The target was EspC, a bacterial virulence factor exported by a type VII (ESX) secretion system. Its binding site combined a largely nonpolar surface, formed by several helices, with a stretch rich in glycine and proline near the N terminus.

Target sequence: MGLFKKARDAAQQGMVHVHGAGPIDPAAFGGPSTRSVAADDPIWAPINGISLQDYAALARDAQARGVTDEAGMIALGSERGWDPADTKAALDGWVQRMGQSMAVGQQFRTLLGY

The binder was a nanobody of 125 residues, with this starting sequence: EVQLVESGGGLVQPGGSLRLSCAASRFSISRARMYWVRQAPGKGLEWVSEILPGSGSTKYPDSVKGRFTISRDNAKNTLYLQMNSLRPEDTAVYYCAAIDYWPLLDIDIPVFFYRGQGTLVTVSS

Here is the predicted structure of the unmutated complex.
Amino acid sequence: MGLFKKARDAAQQGMVHVHGAGPIDPAAFGGPSTRSVAADDPIWAPINGISLQDYAALARDAQARGVTDEAGMIALGSERGWDPADTKAALDGWVQRMGQSMAVGQQFRTLLGY
Amino acid sequence: EVQLVESGGGLVQPGGSLRLSCAASRFSISRARMYWVRQAPGKGLEWVSEILPGSGSTKYPDSVKGRFTISRDNAKNTLYLQMNSLRPEDTAVYYCAAIDYWPLLDIDIPVFFYRGQGTLVTVSS
Repeated sequence: MGLFKKARDAAQQGMVHVHGAGPIDPAAFGGPSTRSVAADDPIWAPINGISLQDYAALARDAQARGVTDEAGMIALGSERGWDPADTKAALDGWVQRMGQSMAVGQQFRTLLGY
Repeated sequence: EVQLVESGGGLVQPGGSLRLSCAASRFSISRARMYWVRQAPGKGLEWVSEILPGSGSTKYPDSVKGRFTISRDNAKNTLYLQMNSLRPEDTAVYYCAAIDYWPLLDIDIPVFFYRGQGTLVTVSS
């Protein structure tokens, strides 16, 4: 195993696990892309300072407290000092990114402990 | 682990019919968005049908609308494509595919993509 392969393997955060071989990508018919996403891709950038890790922590807190709606999630964000409008924009934006890239959704699932 | 296995392809004359099947194992198709996608020789991929979970709402491109029907049997965990009035330009390898959505709070997120290895349909006189 060469040095470049090890470096590439270490940088494969955002890899997408798919089943089956070949060129089919659901982005071609309106689904999320299954392409791997580089660790420095802009898609990982926090939204209003709220990272995907922050969203996952908020979601785990919501599940633990039985919060099931957006208003409740925003209220939990206020406990963390987040502005309600900023929190709403971040929640919407991360969901939109999951609809664009399967890498984001798989990482979110991992951060939730799955 | 998760498998989608297509069957039912073969040689058929123009104007004929075929029914393709896609048997799924180790995941439930009932909550997934299921697709048929084809690739003609030397061409790119073309989706040919979609069926949504729940309502079972379907979509087709103009090239197959009225001739092809997607359906599923959740109890058998099997997806179908009924192809009627077949034309030579329908010659392709047909794949079934799935986007597996996972519920989280009040949203469903797309987490996994599954596809089969394909079944060849040849329409030739």

All structures and effects on binding described here were computed by a predictive model, and none was measured. Residues are numbered sequentially along each chain, not by an antibody scheme.

In the starting model, the binder's third complementarity-determining region (CDR3) lay across the target helices, while framework residues and Tyr35 of CDR1 covered the N-terminal stretch around target Ile24 and Phe29. Each mutant was made from, and compared with, the working design, meaning the best-ranked sequence up to that point.

Following the changes Tyr35 to Gly and Pro110 to Leu, the binder was predicted to bind far more weakly. Tyr35 had rested against target Phe29, and Pro110 of CDR3 against target Pro32 and Met98; the mutant could not be placed reliably. Loss of an aromatic contact or of proline's restraint on the loop could have been responsible.

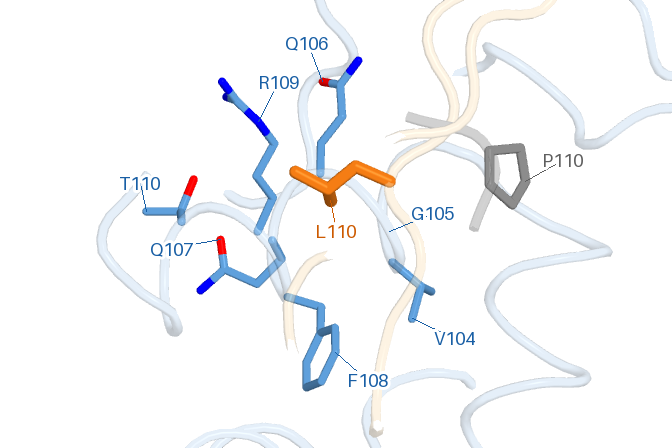
Pro110 to Leu, overlaid on the working design's pose, with the old side chain gray, the new one orange and target residues Val104 to Thr110 blue. The close-ups each come from a single predicted structure, whose polar contacts are dashed; only those that persist from model to model count as bonds in the text.

With Phe113 of CDR3 changed to Ala, predicted affinity worsened. The ring had sat among target Ile24, Pro26, Thr34 and Met102, and the residue's backbone had hydrogen-bonded to that of target His19. Alanine only grazed target Gly14, Thr34 and Met102. The binder shifted, gaining contacts with target Phe29 and Phe108 while its Tyr114 and Arg115 lost interactions with target His19, which suggested that the ring helped to hold it in position.

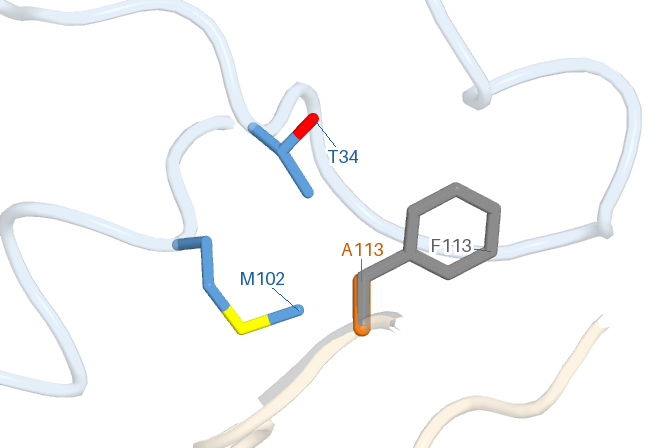
Phe113 to Ala beside target Thr34 and Met102, with the earlier binder overlaid on the new pose.

Changing Ile99 to Val and Leu105 to Lys, both in CDR3, greatly weakened predicted binding. Ile99 had touched target Pro26, and Leu105 had nestled among target Ala59, Ala62, Gln63 and Met73. No dependable pose remained. A charge in that mostly nonpolar patch was a plausible cause, although the shorter side chain at 99 may have contributed.

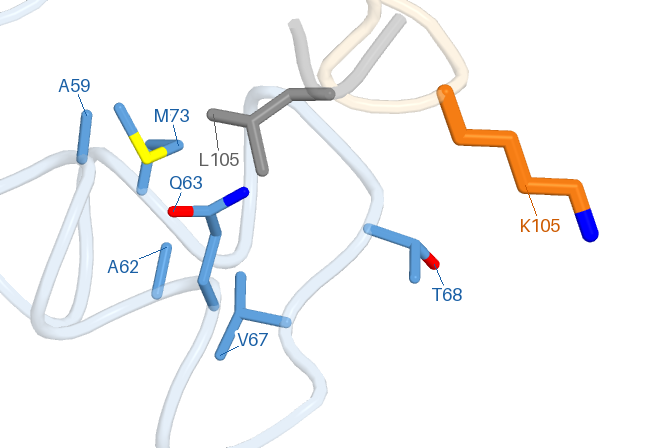
Leu105 to Lys among target Ala59, Ala62, Gln63 and Met73.

Modelled binding after the change of Ile109 to Trp was far weaker. This CDR3 isoleucine had lain against target Met98. The much larger indole may not have fitted there, but the mutant's placement was too uncertain to show a specific clash.

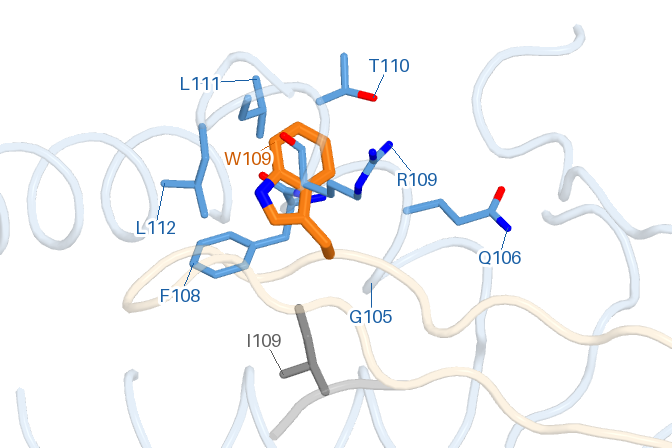
Ile109 to Trp, overlaid on the working design's pose near target Gly105, Phe108, Arg109 and Leu112.

After Ile109 was changed to Phe and Phe113 to His, the computed affinity was much lower, and the complex was poorly defined. One change added bulk beside target Met98, and the other put a polar ring where phenylalanine had met target Ile24, Pro26 and Met102. Their effects could not be separated in this mutant.

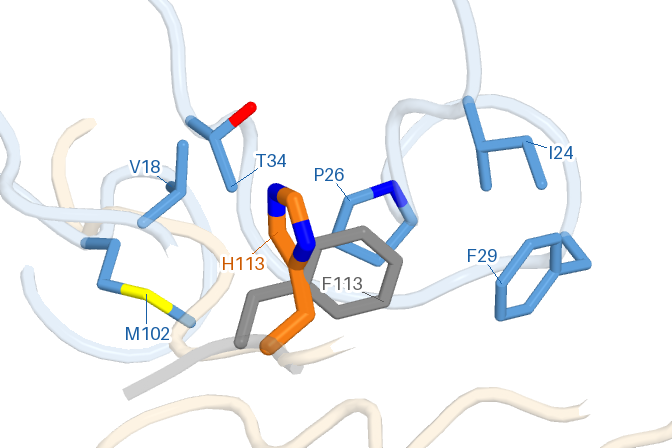
Phe113 to His, overlaid on the working design's pose among target Ile24, Pro26, Phe29 and Met102.

In terms of predicted binding, Phe113 to Thr was a large step backward from the working design. No credible pose emerged. Small, polar and branched close to the backbone, threonine probably could not span the space from target Ile24 to Met102 as the ring had done.

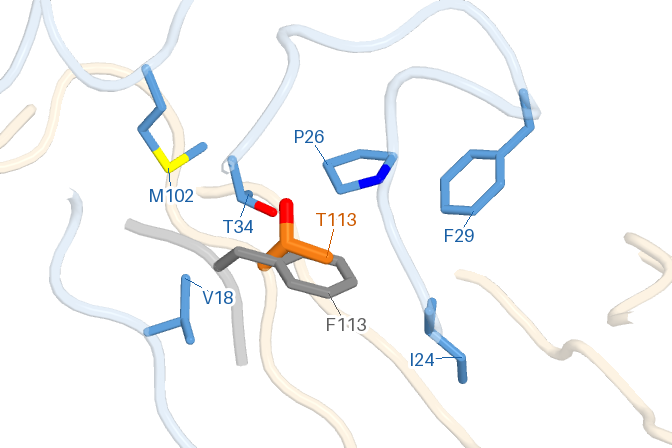
Phe113 to Thr, overlaid on the working design's pose among target Ile24, Pro26, Thr34 and Met102.

Following the change of Phe113 to His alone, the binder was expected to bind far more weakly and had no settled position. This change was therefore sufficient for a large loss even with Ile109 intact. Histidine kept a flat ring, but was presumably too small or polar for the mostly hydrophobic pocket.

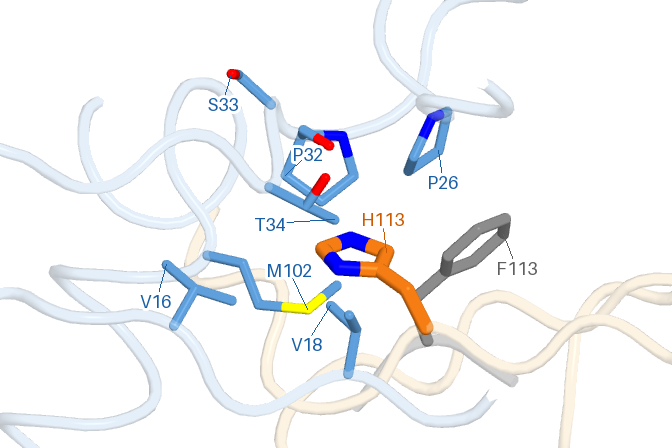
Phe113 to His, overlaid on the working design's pose near target Pro26, Pro32, Thr34 and Met102.

With Phe113 changed to Ile, predicted affinity fell sharply, and the model could not locate the binder with confidence. Hydrophobicity alone thus seemed insufficient between target Ile24, Pro26 and Met102, where the reach and flat shape of phenylalanine probably also mattered.

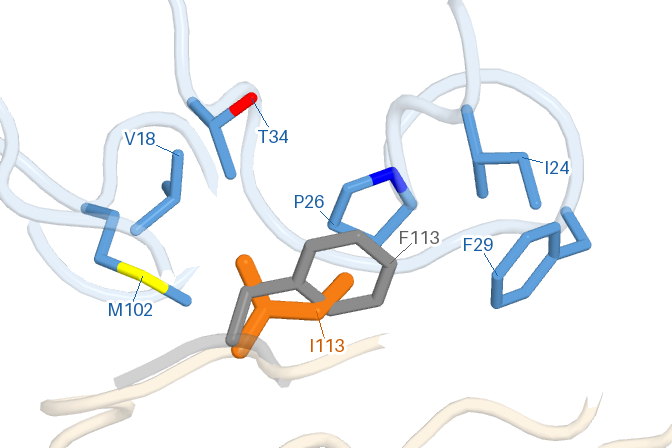
Phe113 to Ile, overlaid on the working design's pose among target Ile24, Pro26, Phe29 and Met102.

Changing Tyr35 to Ala and Phe113 to Val severely weakened modelled binding and left no trustworthy pose. The pair removed two aromatic rings, one from target Phe29 and one from the neighbouring pocket at target Pro26, and either loss could have accounted for the result.

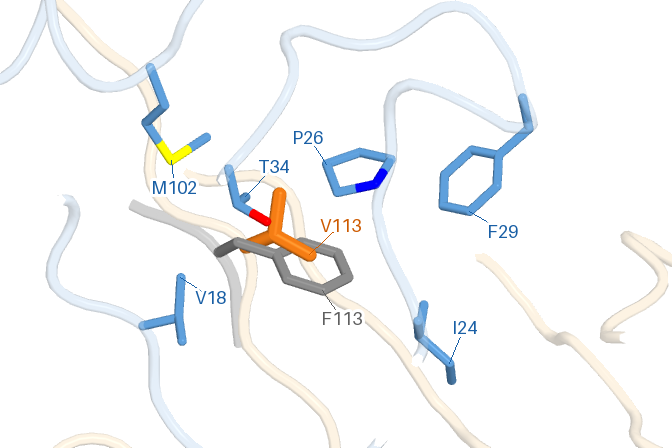
Phe113 to Val, overlaid on the working design's pose among target Ile24, Pro26, Phe29 and Thr34.

Predicted binding after the binder's Tyr114 was changed to Asp was much weaker. This CDR3 tyrosine had leaned on target His19, and a short carboxylate would offer little comparable surface. A disturbance of the loop itself was also possible, since the mutant's binding geometry was unresolved.

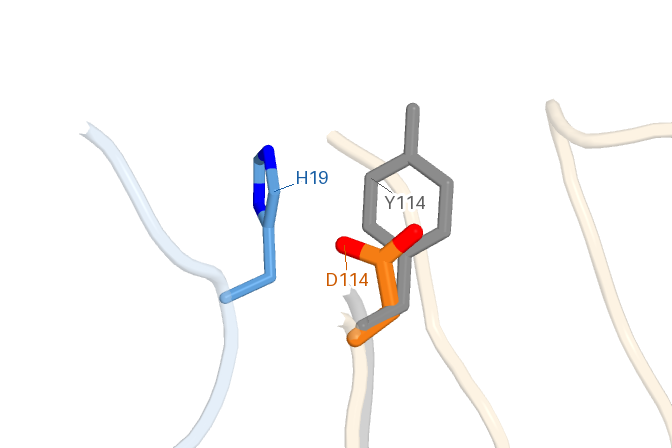
Binder Tyr114 to Asp, overlaid on the working design's pose beside target His19.

After Phe113 alone was changed to Val, the computed affinity was far lower, again without a reliable pose. Valine was thus poorly tolerated even with Tyr35 present, probably because it could not replace the ring's packing. The contacts did not explain why alanine, smaller still, had cost less.

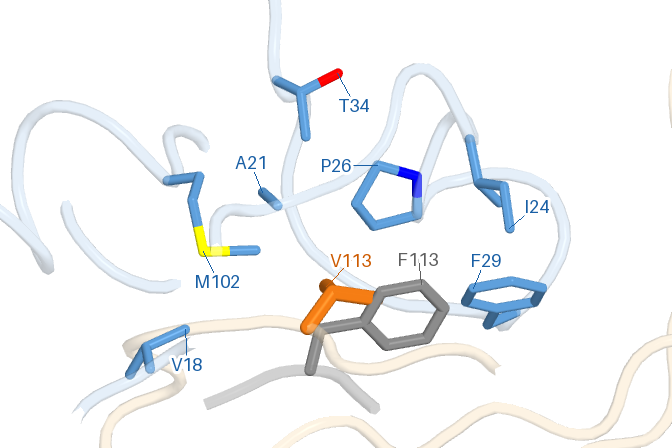
Phe113 to Val among target Ile24, Pro26, Phe29, Thr34 and Met102.

For predicted binding, changing Ile99 to Trp and Ile107 to Tyr was a major setback. These CDR3 isoleucines had contacted target Pro26 and Val95, respectively. Large aromatic replacements may have crowded the interface or reshaped the loop, but the uncertain model implicated neither in particular. The starting sequence remained the working design.

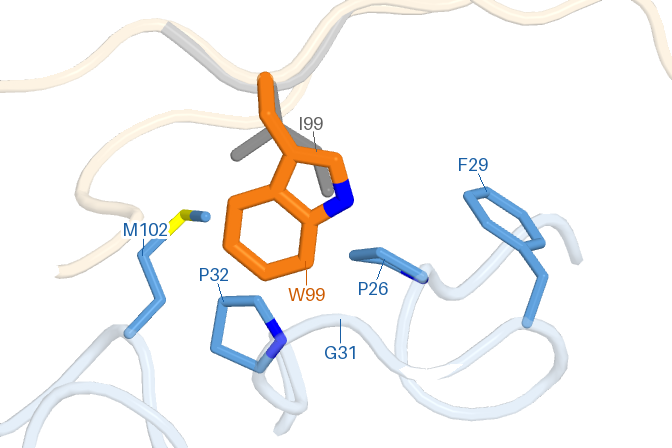
Ile99 to Trp, overlaid on the working design's pose near target Pro26, Phe29, Pro32 and Met102.

Following the CDR3 changes Trp102 to Glu and Leu105 to Ile, the binder was predicted to bind more strongly. Tryptophan had simply lain against target Arg109, whereas glutamate kept that contact and added a salt bridge. Ile105 still touched target Ala59, but exchanged target Ala62, Gln63 and Met73 for Tyr55 and Phe108. Charge pairing, nonpolar repacking or both could have produced the gain. Both changes entered the working design.

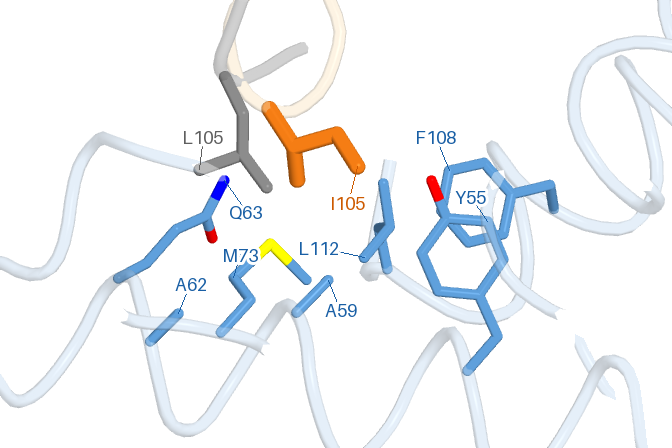
Leu105 to Ile among target Tyr55, Ala59, Ala62, Gln63, Met73 and Phe108.

With Phe112 and Phe113 of CDR3 both changed to Leu, predicted affinity worsened greatly, and the binder's position became uncertain. Phe112 had rested on target Arg109, while Phe113 had still filled its pocket. The loss was consistent with the other replacements at 113, although a contribution from 112 could not be excluded.

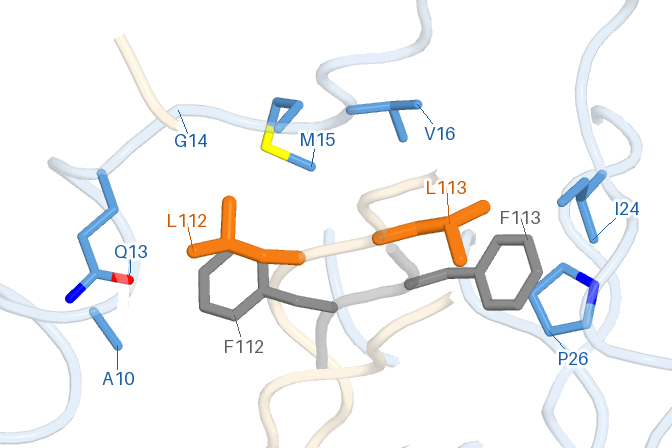
Phe112 to Leu and Phe113 to Leu, shown with target Gln13 to Val16, Ile24 and Pro26.

Changing Phe112 to Asp strengthened predicted binding. In place of the ring's contact with target Arg109, aspartate made only glancing contacts with target His19, Met102, Gln106 and Arg109. Elsewhere, binder Ile105 gained target Thr68 and Met73, and binder Ile109 gained target Phe108, while binder Leu104 drew away from target Arg109 and Tyr114. A negative charge near the arginine, or this repacking, may have helped; the aspartate's own contacts did not settle the matter. The change was carried forward.

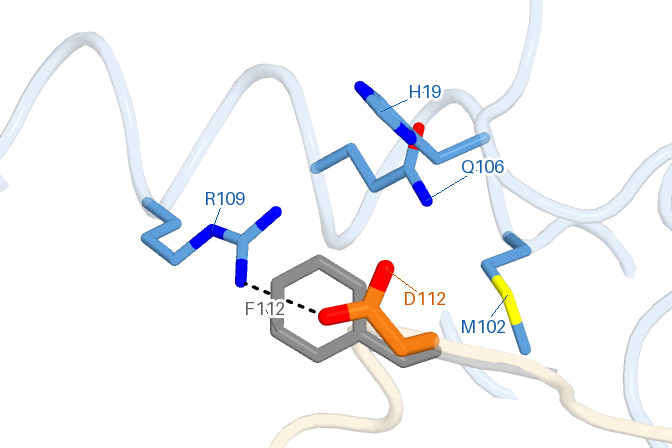
Phe112 to Asp near target His19, Met102, Gln106 and Arg109.

Modelled binding after the change of Glu102 to Leu was stronger. In the working design, Glu102 had still touched target Arg109 but no longer formed a salt bridge. Leucine contacted both Arg109 and Tyr114 of the target, and binder Asp112 now paired with the arginine. Binder Asp106 gained a contact with target Asp69 and a hydrogen bond to the backbone of target Glu70, although binder Ile99 and Ile107 parted from target Pro26 and Val95. With an acid available at 112, position 102 was plausibly better used for nonpolar packing. Leu102 was retained.

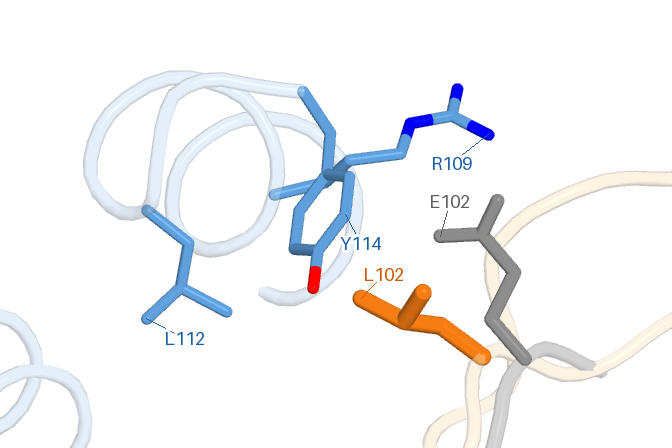
Glu102 to Leu beside target Arg109, Leu112 and Tyr114.

After Leu102 was changed to His and Asp112 to Trp, the predicted affinity was much lower, and no convincing complex was obtained. The pair removed the salt bridge to target Arg109 and replaced the leucine beside it with a more polar ring. Lost charge pairing, added bulk or poorer packing could each have contributed, and neither change was kept.

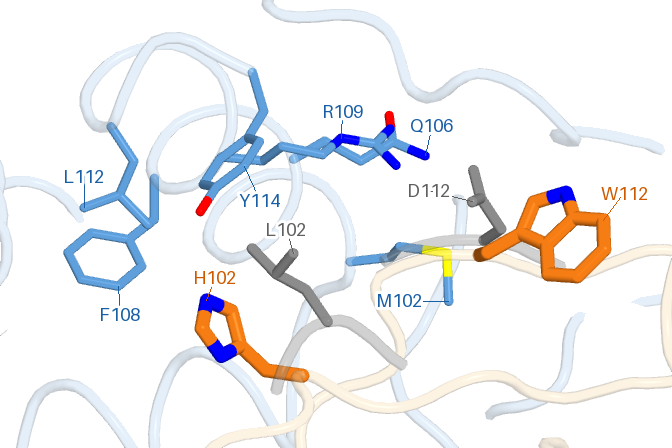
Leu102 to His and Asp112 to Trp, overlaid on the working design's pose near target Gln106, Arg109 and Tyr114.

The best design overall differed from the start by Trp102 to Leu, Leu105 to Ile and Phe112 to Asp. It ranked far above the starting nanobody in predicted binding, and its interface was modelled with confidence.

Final sequence: EVQLVESGGGLVQPGGSLRLSCAASRFSISRARMYWVRQAPGKGLEWVSEILPGSGSTKYPDSVKGRFTISRDNAKNTLYLQMNSLRPEDTAVYYCAAIDYLPLIDIDIPVDFYRGQGTLVTVSS

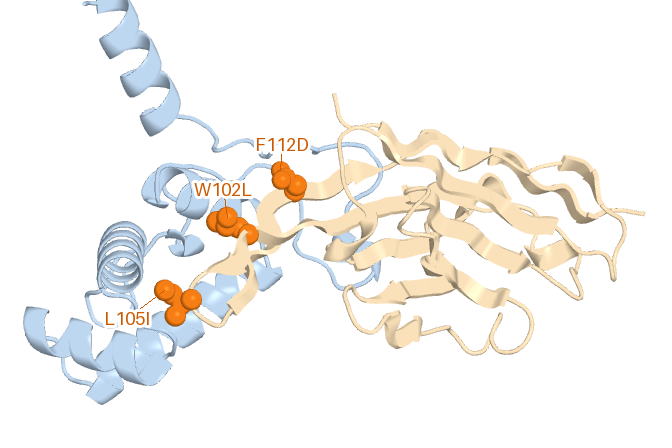
The whole final complex, with the target pale blue, the binder pale orange and the side chains that differ from the start as orange spheres.

Taken together, the predictions favored a mainly hydrophobic binder surface with a well-placed acid. The clearest preference was for phenylalanine at binder position 113, which in the final model lay among target Ile24, Pro26, Phe29, Thr34 and Met102. Nearby, binder Tyr35, Val37 and Trp47 covered target Phe29, and binder Leu45, Tyr95 and Arg115 covered target Ile24, although the framework positions were never varied.

Against the helices, the favored design used medium-sized aliphatic side chains: binder Leu104 and Ile105 on the patch around target Ala59, Gln63 and Met73, and binder Ile109 against target Met98 and Phe108. Target Arg109 was best served by nonpolar packing from binder Leu102 together with a salt bridge from binder Asp112, while binder Asp106 and Val111 supplied hydrogen bonds.

The predictions disfavored every tested replacement of binder Phe113, as well as tryptophan at 109 and aspartate at 114. On the less direct evidence of paired changes, they also argued against shrinking Tyr35, replacing Pro110, putting lysine at 105, or introducing bulky aromatic side chains at 99, 107 and 112.